Substitutions in a minibinder against an SRPBCC domain-containing protein

The target is an SRPBCC domain-containing protein from Caulobacteraceae.

Target sequence: MSPVNGPVALAATLALIAGAAHADGSKADLAAVRDTSSVEASGARVLQDTVIIHAPAAKVWKALTDQATYRAWVSPKSFIDFRVGGTVEVAFDPKGQPGDPGNLTQEITAYVPGRMIAFRNRSNPGVPGGAAYPKLAVVMELTPRPDGATEVSLTQAGYGPGADFDALYGFFKGHNPEYLADLKAFCEGR

Starting binder sequence: MSAEEKEILRLAKRLGLSRNPVLKQIIAEFAEKNPKKNEEFIAALKEIIAEVKADDDDDSDDEDAEVPPGGPYSHQYITETVLYFIFKNQ

Here is the predicted structure of the unmutated complex.
């Protein structure tokens, strides 16, 4: 019997939400995410994914920056200190607190309300190539469309050469479209 | 590969974790290299599936079918929770 699982805290943290995402909706949302990545002349890689979300930019912005809203679609253990120099942090231990060493932590380095937010991630040893993670510049951009929808891009720049960056790139190439699909589904009321 | 390794990969596929090839490889390598942890890992994966499936009346006739995420148990969170388990138990 594992002491980690003694209080069954993992199971309690995974308590079911009242509404489950529809499987077809999840596939359609993922299919709506476009790989808009590029490679600079220097060989530096820019990983980028772009999606149209049928919701106003203000709603998308709230989903990215408001702690209670972020907890509704990302994790109940999300912590946001929304200011330049603040953080967006997710704990994966059921007893997790802000600052714990296993947490995913992103420092907010800049923002323009309703338009863009930039992060610098700390290393995450659970993510492949995680030692290289803090070297990335991470930017989310929101572009309102005339039809009332919002174009959202997630950009990770600074992928240099080497095995850590290759592993990190490969992981986020798969992960980042899922993040945007979840955001799309949430903002669209699904 | 061992029966436990096969079960881990089956459960991971049900959670959609095999769609990311890097993540699939990480899960497979952990299961191969850490046989003493594999019962715990199977139990953890089953707990996640059970919580996601709480309102699902499917009798698991298709034990290989993906279990869609929902609400605050997003695919992103499920992925990061599994990576946390792996990291903690290396």
């Amino acid at each position: 019997m594992s002491p980690v699982n003694g209080p069954v805290a993992l199971a309690a943290t995974l308590a079911l939400i009242a509404g489950a995402a529809h499987a077809d909706g999840s596939k359609a949302d993922l299919a709506a995410v476009r790989d808009t990545s590029s490679v600079e002349a220097s060989g530096a890689r820019v990983l980028q994914d772009t999606v149209i979300i049928h919701a106003p930019a203000a709603k998308v912005w709230k989903a990215l920056t408001d702690q209670a809203t972020y907890r509704a679609w990302v994790s109940p253990k999300s912590f946001i200190d929304f200011r330049v120099g603040g953080t967006v942090e997710v704990a994966f231990d059921p007893k997790g607190q802000p600052g714990d060493p296993g947490n995913l932590t992103q420092e907010i380095t800049a923002y323009v309300p309703g338009r863009m937010i930039a992060f610098r991630n700390r290393s995450n040893p659970g993510v492949p190539g995680g030692a290289a993670y803090p070297k990335l510049a991470v930017v989310m951009e929101l572009t309102p469309r005339p039809d009332g929808a919002t174009e959202v891009s997630l950009t990770q720049a600074g992928y240099g050469p080497g095995a850590d960056f290759d592993a990190l790139y490969g992981f986020f190439k798969g992960h980042n479209p899922e993040y945007l699909a979840d955001l799309k589904a949430f903002c669209e009321g699904r | 590969m061992s029966a436990e390794e096969k079960e881990i990969l089956r459960l991971a596929k049900r959670l959609g974790l095999s769609r990311n090839p890097v993540l699939k490889q990480i899960i497979a390598e952990f299961a191969e290299k850490n046989p003493k942890k594999n019962e715990e890992f199977i139990a953890a994966l089953k707990e996640i599936i059970a919580e996601v499936k709480a309102d699902d009346d499917d009798d698991s006739d298709d034990e290989d079918a993906e279990v869609p995420p929902g609400g605050p148990y997003s695919h992103q969170y499920i992925t990061e929770t599994v990576l946390y388990f792996i990291f903690k138990n290396q």

All structures and binding changes here are computed predictions, and none has been checked by measurement.

Step 1. Does E to Y at position 51 reduce the binder's affinity for the target? Prediction: No, affinity seems steady. In the binder's third helix, E51 only grazes target A11. The tyrosine rests against target A15 and the binder shifts its placement, but this nonpolar contact brings no evident benefit. The starting design remains the running best.

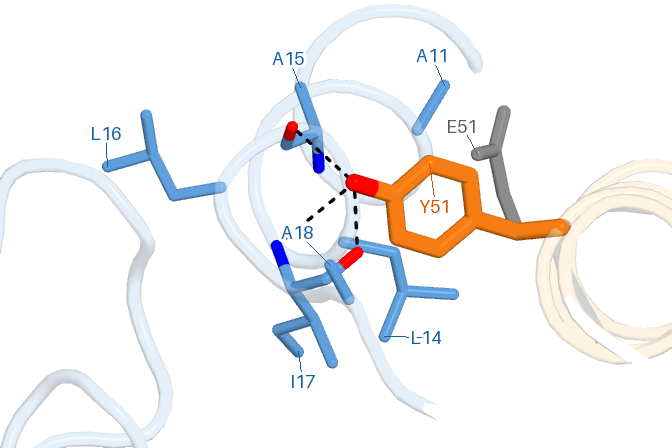
E to Y at position 51 near target A11 and A15, with the old side chain gray, the new one orange and target residues blue. Here and below, any dashes link polar atoms that lie close in one sampled model; only those that persist from model to model count as bonds in the text.

Step 2. Is binding increased, decreased or unchanged by E to W at position 40 together with G to T at position 70? Prediction: Greatly decreased. Binder E40, in the third helix, brushes target S2 and N5, while the binder's loop residue G70 has no lasting partner. The variant cannot be placed reliably on the target, and the sparse original contacts do not explain the loss. Neither substitution is kept.

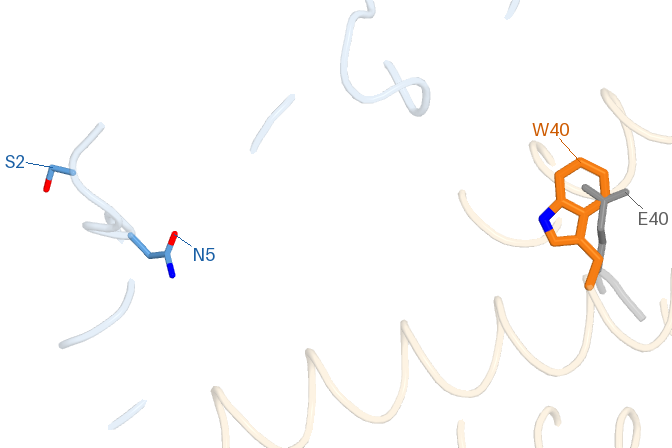
E to W at position 40, with target S2 and N5.

Step 3. D to G at position 57 with F to M at position 87: keep or toss, binding-wise? Prediction: Keep; modelled binding improves. In the binder's fourth helix, M87 lies against target P125 and G126, as the phenylalanine did. Loop position 57, previously without a regular partner, now skims target A15. The binder also shifts: its E80 gains a hydrogen bond to target N124 and its L83 meets target G126, while its V22 leaves target P128. The helix may be seated better, though neither substitution can be credited alone. Both enter the running best.

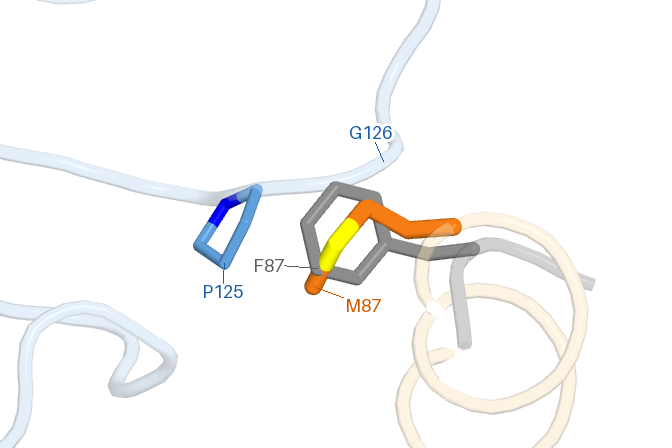
F to M at position 87, with target P125 and G126.

Step 4. Does Q to I at position 76 make this binder stickier to the target? Prediction: No, it is expected to be far less sticky. Binder Q76, in the fourth helix, fits against target H175 and Y179, and with isoleucine no dependable bound arrangement emerges. A shorter, branched, nonpolar side chain probably cannot match glutamine's reach and polar tip beside these rings. Q76 stays.

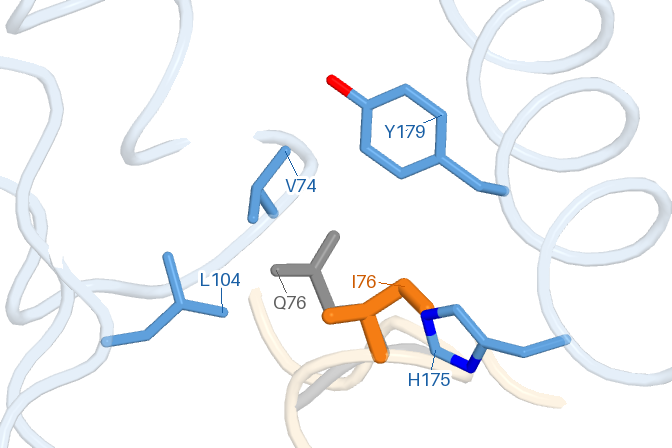
Q to I at position 76, overlaid on the running best's pose, with target V74, L104, H175 and Y179.

Step 5. Do G to A at position 57 and L to E at position 83 reduce the binder's affinity? Prediction: Yes, computed affinity falls sharply. Binder G57 has only a glancing contact with target A15, whereas L83, in the fourth helix, nestles against target G126, V127 and F171. The variant's placement is uncertain. Putting a charge into that nonpolar patch is the likelier cause, although the pair is not separated. Both are dropped.

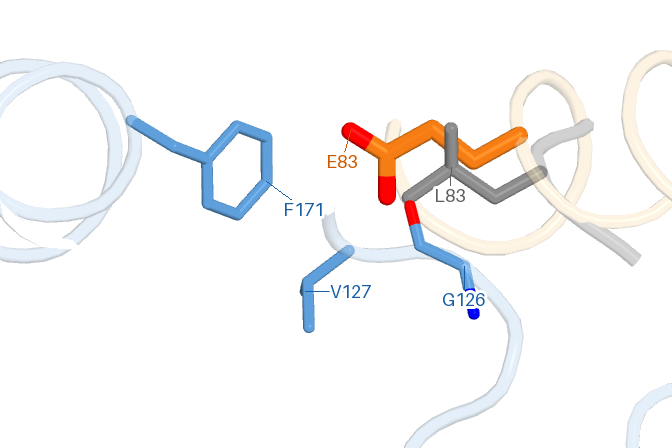
L to E at position 83, with target G126, V127 and F171.

Step 6. Is binding increased, decreased or unchanged by N to E at position 20? Prediction: Greatly decreased. From a binder loop, N20 hydrogen-bonds to the backbone of target F171 and sits against target G174. With glutamate, no convincing complex is modelled. Glutamate is longer, charged and unable to donate a hydrogen bond as the amide can, so it probably suits this close backbone approach poorly. N20 is retained.

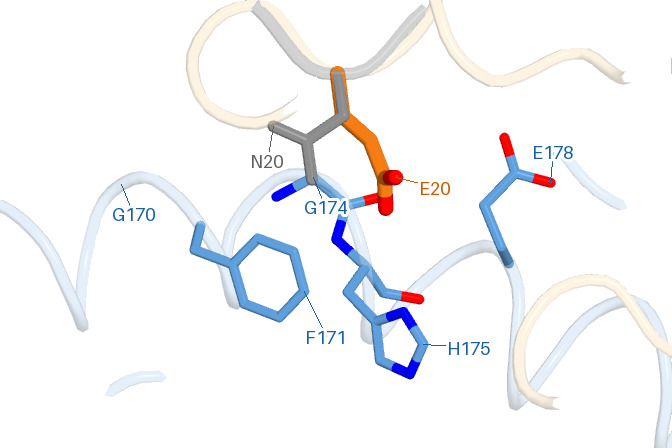
N to E at position 20, overlaid on the running best's pose, with target F171, G174 and E178.

Step 7. P to S at position 68 with E to V at position 80: keep or toss? Prediction: Toss; modelled binding worsens. The binder's loop residue P68 leans on target H22 and A23, which serine scarcely reaches. Binder V80 preserves the glutamate's contact with target F92 but cannot make its hydrogen bond to target N124. Either loss could matter. The binder moves and its H75 gains a hydrogen bond to target D182, apparently without making up the difference.

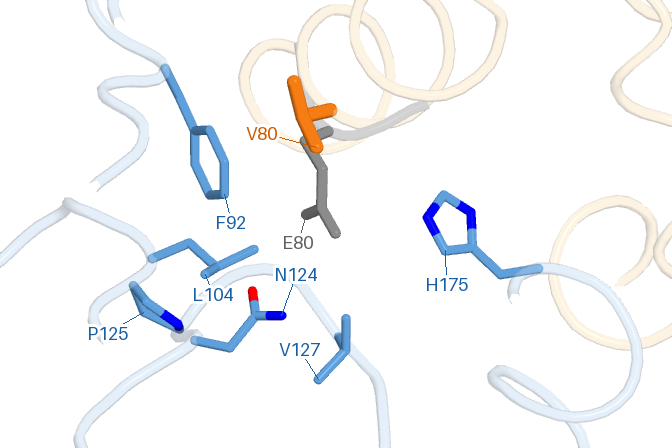
E to V at position 80, with target F92, L104 and N124.

Step 8. Do L to W at position 23 and G to V at position 57 make the binder stickier? Prediction: No, it is expected to be much less sticky. Binder L23, in the second helix, contacts target F171, and binder G57 grazes target A15. The variant has no trustworthy position on the target. Tryptophan may crowd the space beside F171, or valine may restrict the binder's loop. Neither is carried forward.

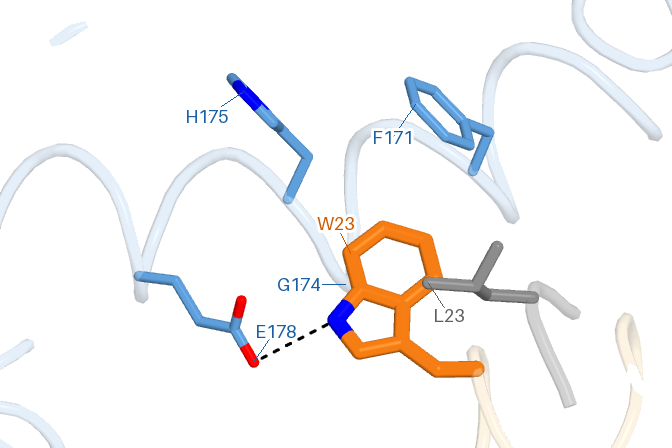
L to W at position 23, with target F171, G174, H175 and E178.

Step 9. Does L to M at position 83 reduce the binder's affinity? Prediction: Yes, affinity seems to decrease. Methionine still meets target G126 and F171 but loses leucine's contact with target V127. Elsewhere, the backbone of binder P69 loses a hydrogen bond to target H22, while binder H75 gains one to target D182. Leucine's branched shape appears to fill the patch better, suggesting that being nonpolar is not enough. L83 stays.

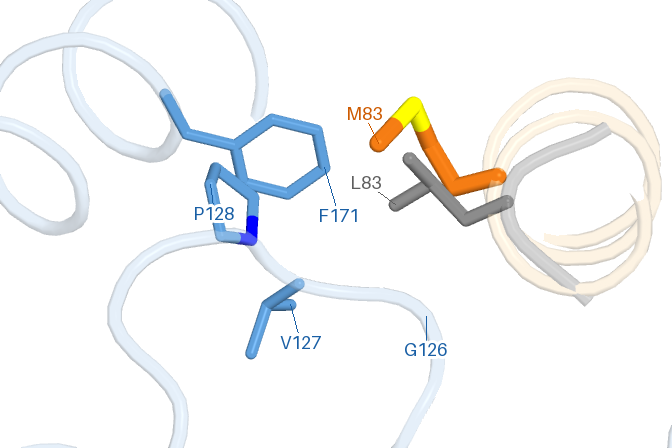
L to M at position 83, with target G126, V127, P128 and F171.

Step 10. Is binding increased, decreased or unchanged by M to W at position 87? Prediction: Greatly increased. Tryptophan keeps methionine's contacts with target P125 and G126 and also reaches target P101 and G102. Its broad, flat ring spans two target loops whose prolines and glycines offer good packing surfaces, which plausibly explains the gain. Binder V22 regains target P128, binder P72 meets target A72, and binder H75 hydrogen-bonds to target D182, while contacts with target H22, A23 and G174 are lost. W87 joins the running best.

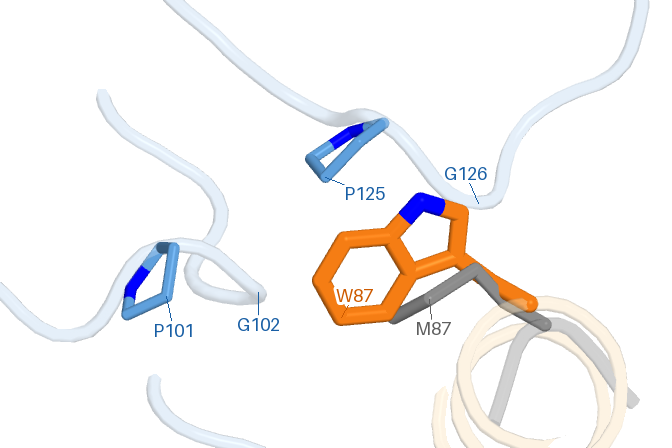
M to W at position 87, with target P101, G102, P125 and G126.

Step 11. P to W at position 72: keep or toss, binding-wise? Prediction: Toss; computed binding worsens. In the loop before the fourth helix, binder P72 touches target A72 and P76. Tryptophan keeps target P76 and trades A72 for R71, but binder Q76 loses target V74 and binder Y77 loses target P76. The added bulk, or the loss of proline's rigidity, may unsettle the start of the helix.

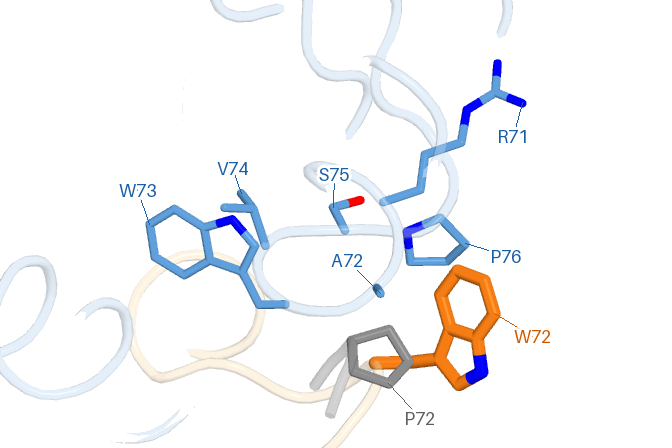
P to W at position 72, with target R71, A72 and P76.

Step 12. Does N to H at position 20 make the binder stickier? Prediction: No, it is expected to be far less sticky. Histidine keeps asparagine's hydrogen bond to the backbone of target F171, adds one to the backbone of target H175, and presses against both residues and G174. Binder E80 also gains a hydrogen bond to target H175. These richer contacts do not explain the loss, though the glutamate result likewise suggests a site that suits a small amide. N20 stays.

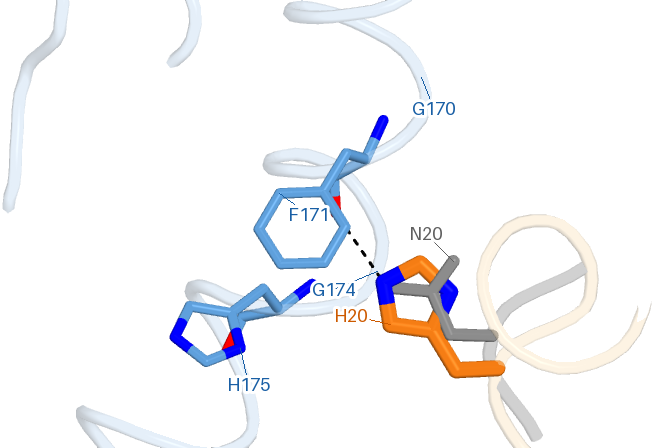
N to H at position 20, with target G170, F171, G174 and H175.

Step 13. Do R to G at position 19 and Y to L at position 77 reduce the binder's affinity? Prediction: Yes, modelled affinity drops steeply. The binder's loop residue R19, salt-bridged to target E178 in the starting design, only brushes it in the running best. Binder Y77, in the fourth helix, covers target S75 and P76. No reliable complex emerges for the variant, perhaps because the ring is lost or because glycine loosens the loop. Both substitutions are discarded.

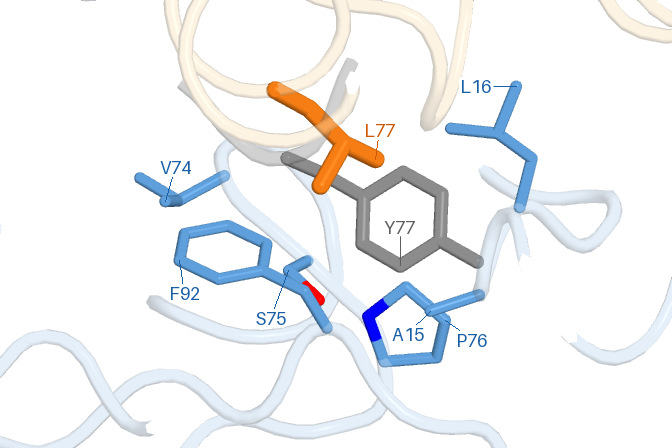
Y to L at position 77, with target S75, P76 and F92.

Step 14. Is binding increased, decreased or unchanged by R to N at position 19 together with V to E at position 22? Prediction: Greatly decreased. Asparagine, like the arginine, hardly meets target E178. In the second helix, binder V22 sits against target P128, G170 and F171, and glutamate loses P128. Binder Q76 and L83 also lose target V74 and V127, respectively. A charge beside this nonpolar patch is the likelier cause, though it is not tested alone. The running best is unchanged.

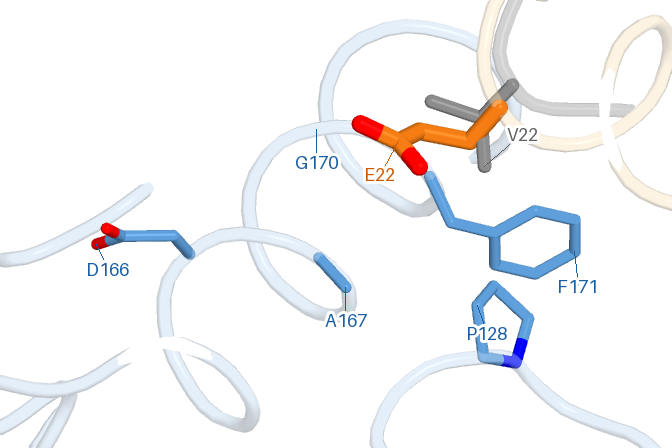
V to E at position 22, with target P128, G170 and F171.

Step 15. I to T at position 26 with G to A at position 70: keep or toss? Prediction: Keep; computed binding improves. In the second helix, binder I26 rests on target P128. The smaller threonine only skims it, and binder L83 now contacts that proline. Binder position 70 has no persistent target partner before or after. Threonine may make room for L83, or alanine may steady its loop, but their effects cannot be separated. Both are carried forward.

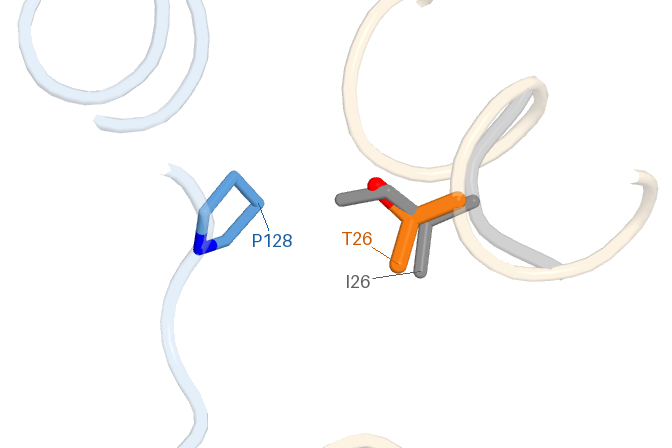
I to T at position 26, with target P128.

The best design overall comes from step 15 and is predicted to bind far better than the start. It carries I to T at position 26, D to G at position 57, G to A at position 70 and F to W at position 87.

Final binder sequence: MSAEEKEILRLAKRLGLSRNPVLKQTIAEFAEKNPKKNEEFIAALKEIIAEVKADDGDDSDDEDAEVPPAGPYSHQYITETVLYFIWKNQ

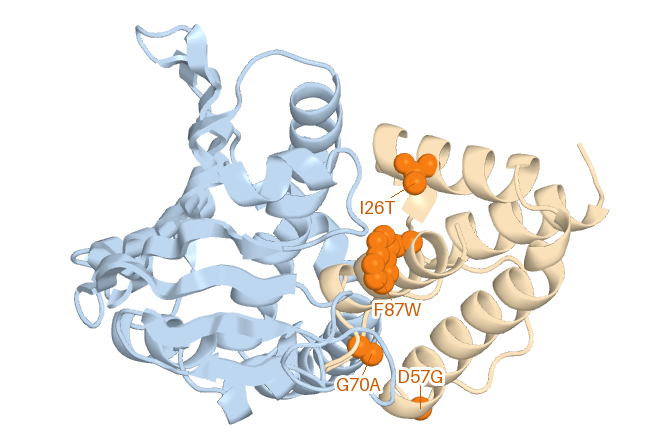
The whole final complex, with the target pale blue, the binder pale orange and side chains that differ from the start as orange spheres.

The predictions favor an interface carried by the binder's fourth helix. They prefer tryptophan at position 87 to span the target loops bearing P101 and P125, leucine at 83 against target V127 and F171, and glutamine at 76 beside target H175 and Y179. Paired substitutions give more tentative support to an aromatic ring at binder position 77 and a hydrogen-bonding glutamate at 80. In the final model, binder H75 and Y84 add hydrogen bonds to target D182 and D93, respectively.

Outside that helix, the predictions favor asparagine at binder position 20 to meet the backbone of target F171, proline at 72 and, less certainly, a small nonpolar side chain at 22. They argue against larger residues at binder positions 20 and 72 and, from paired substitutions only, against bulk at 23 or negative charge at 22 and 83, all of which face target F171.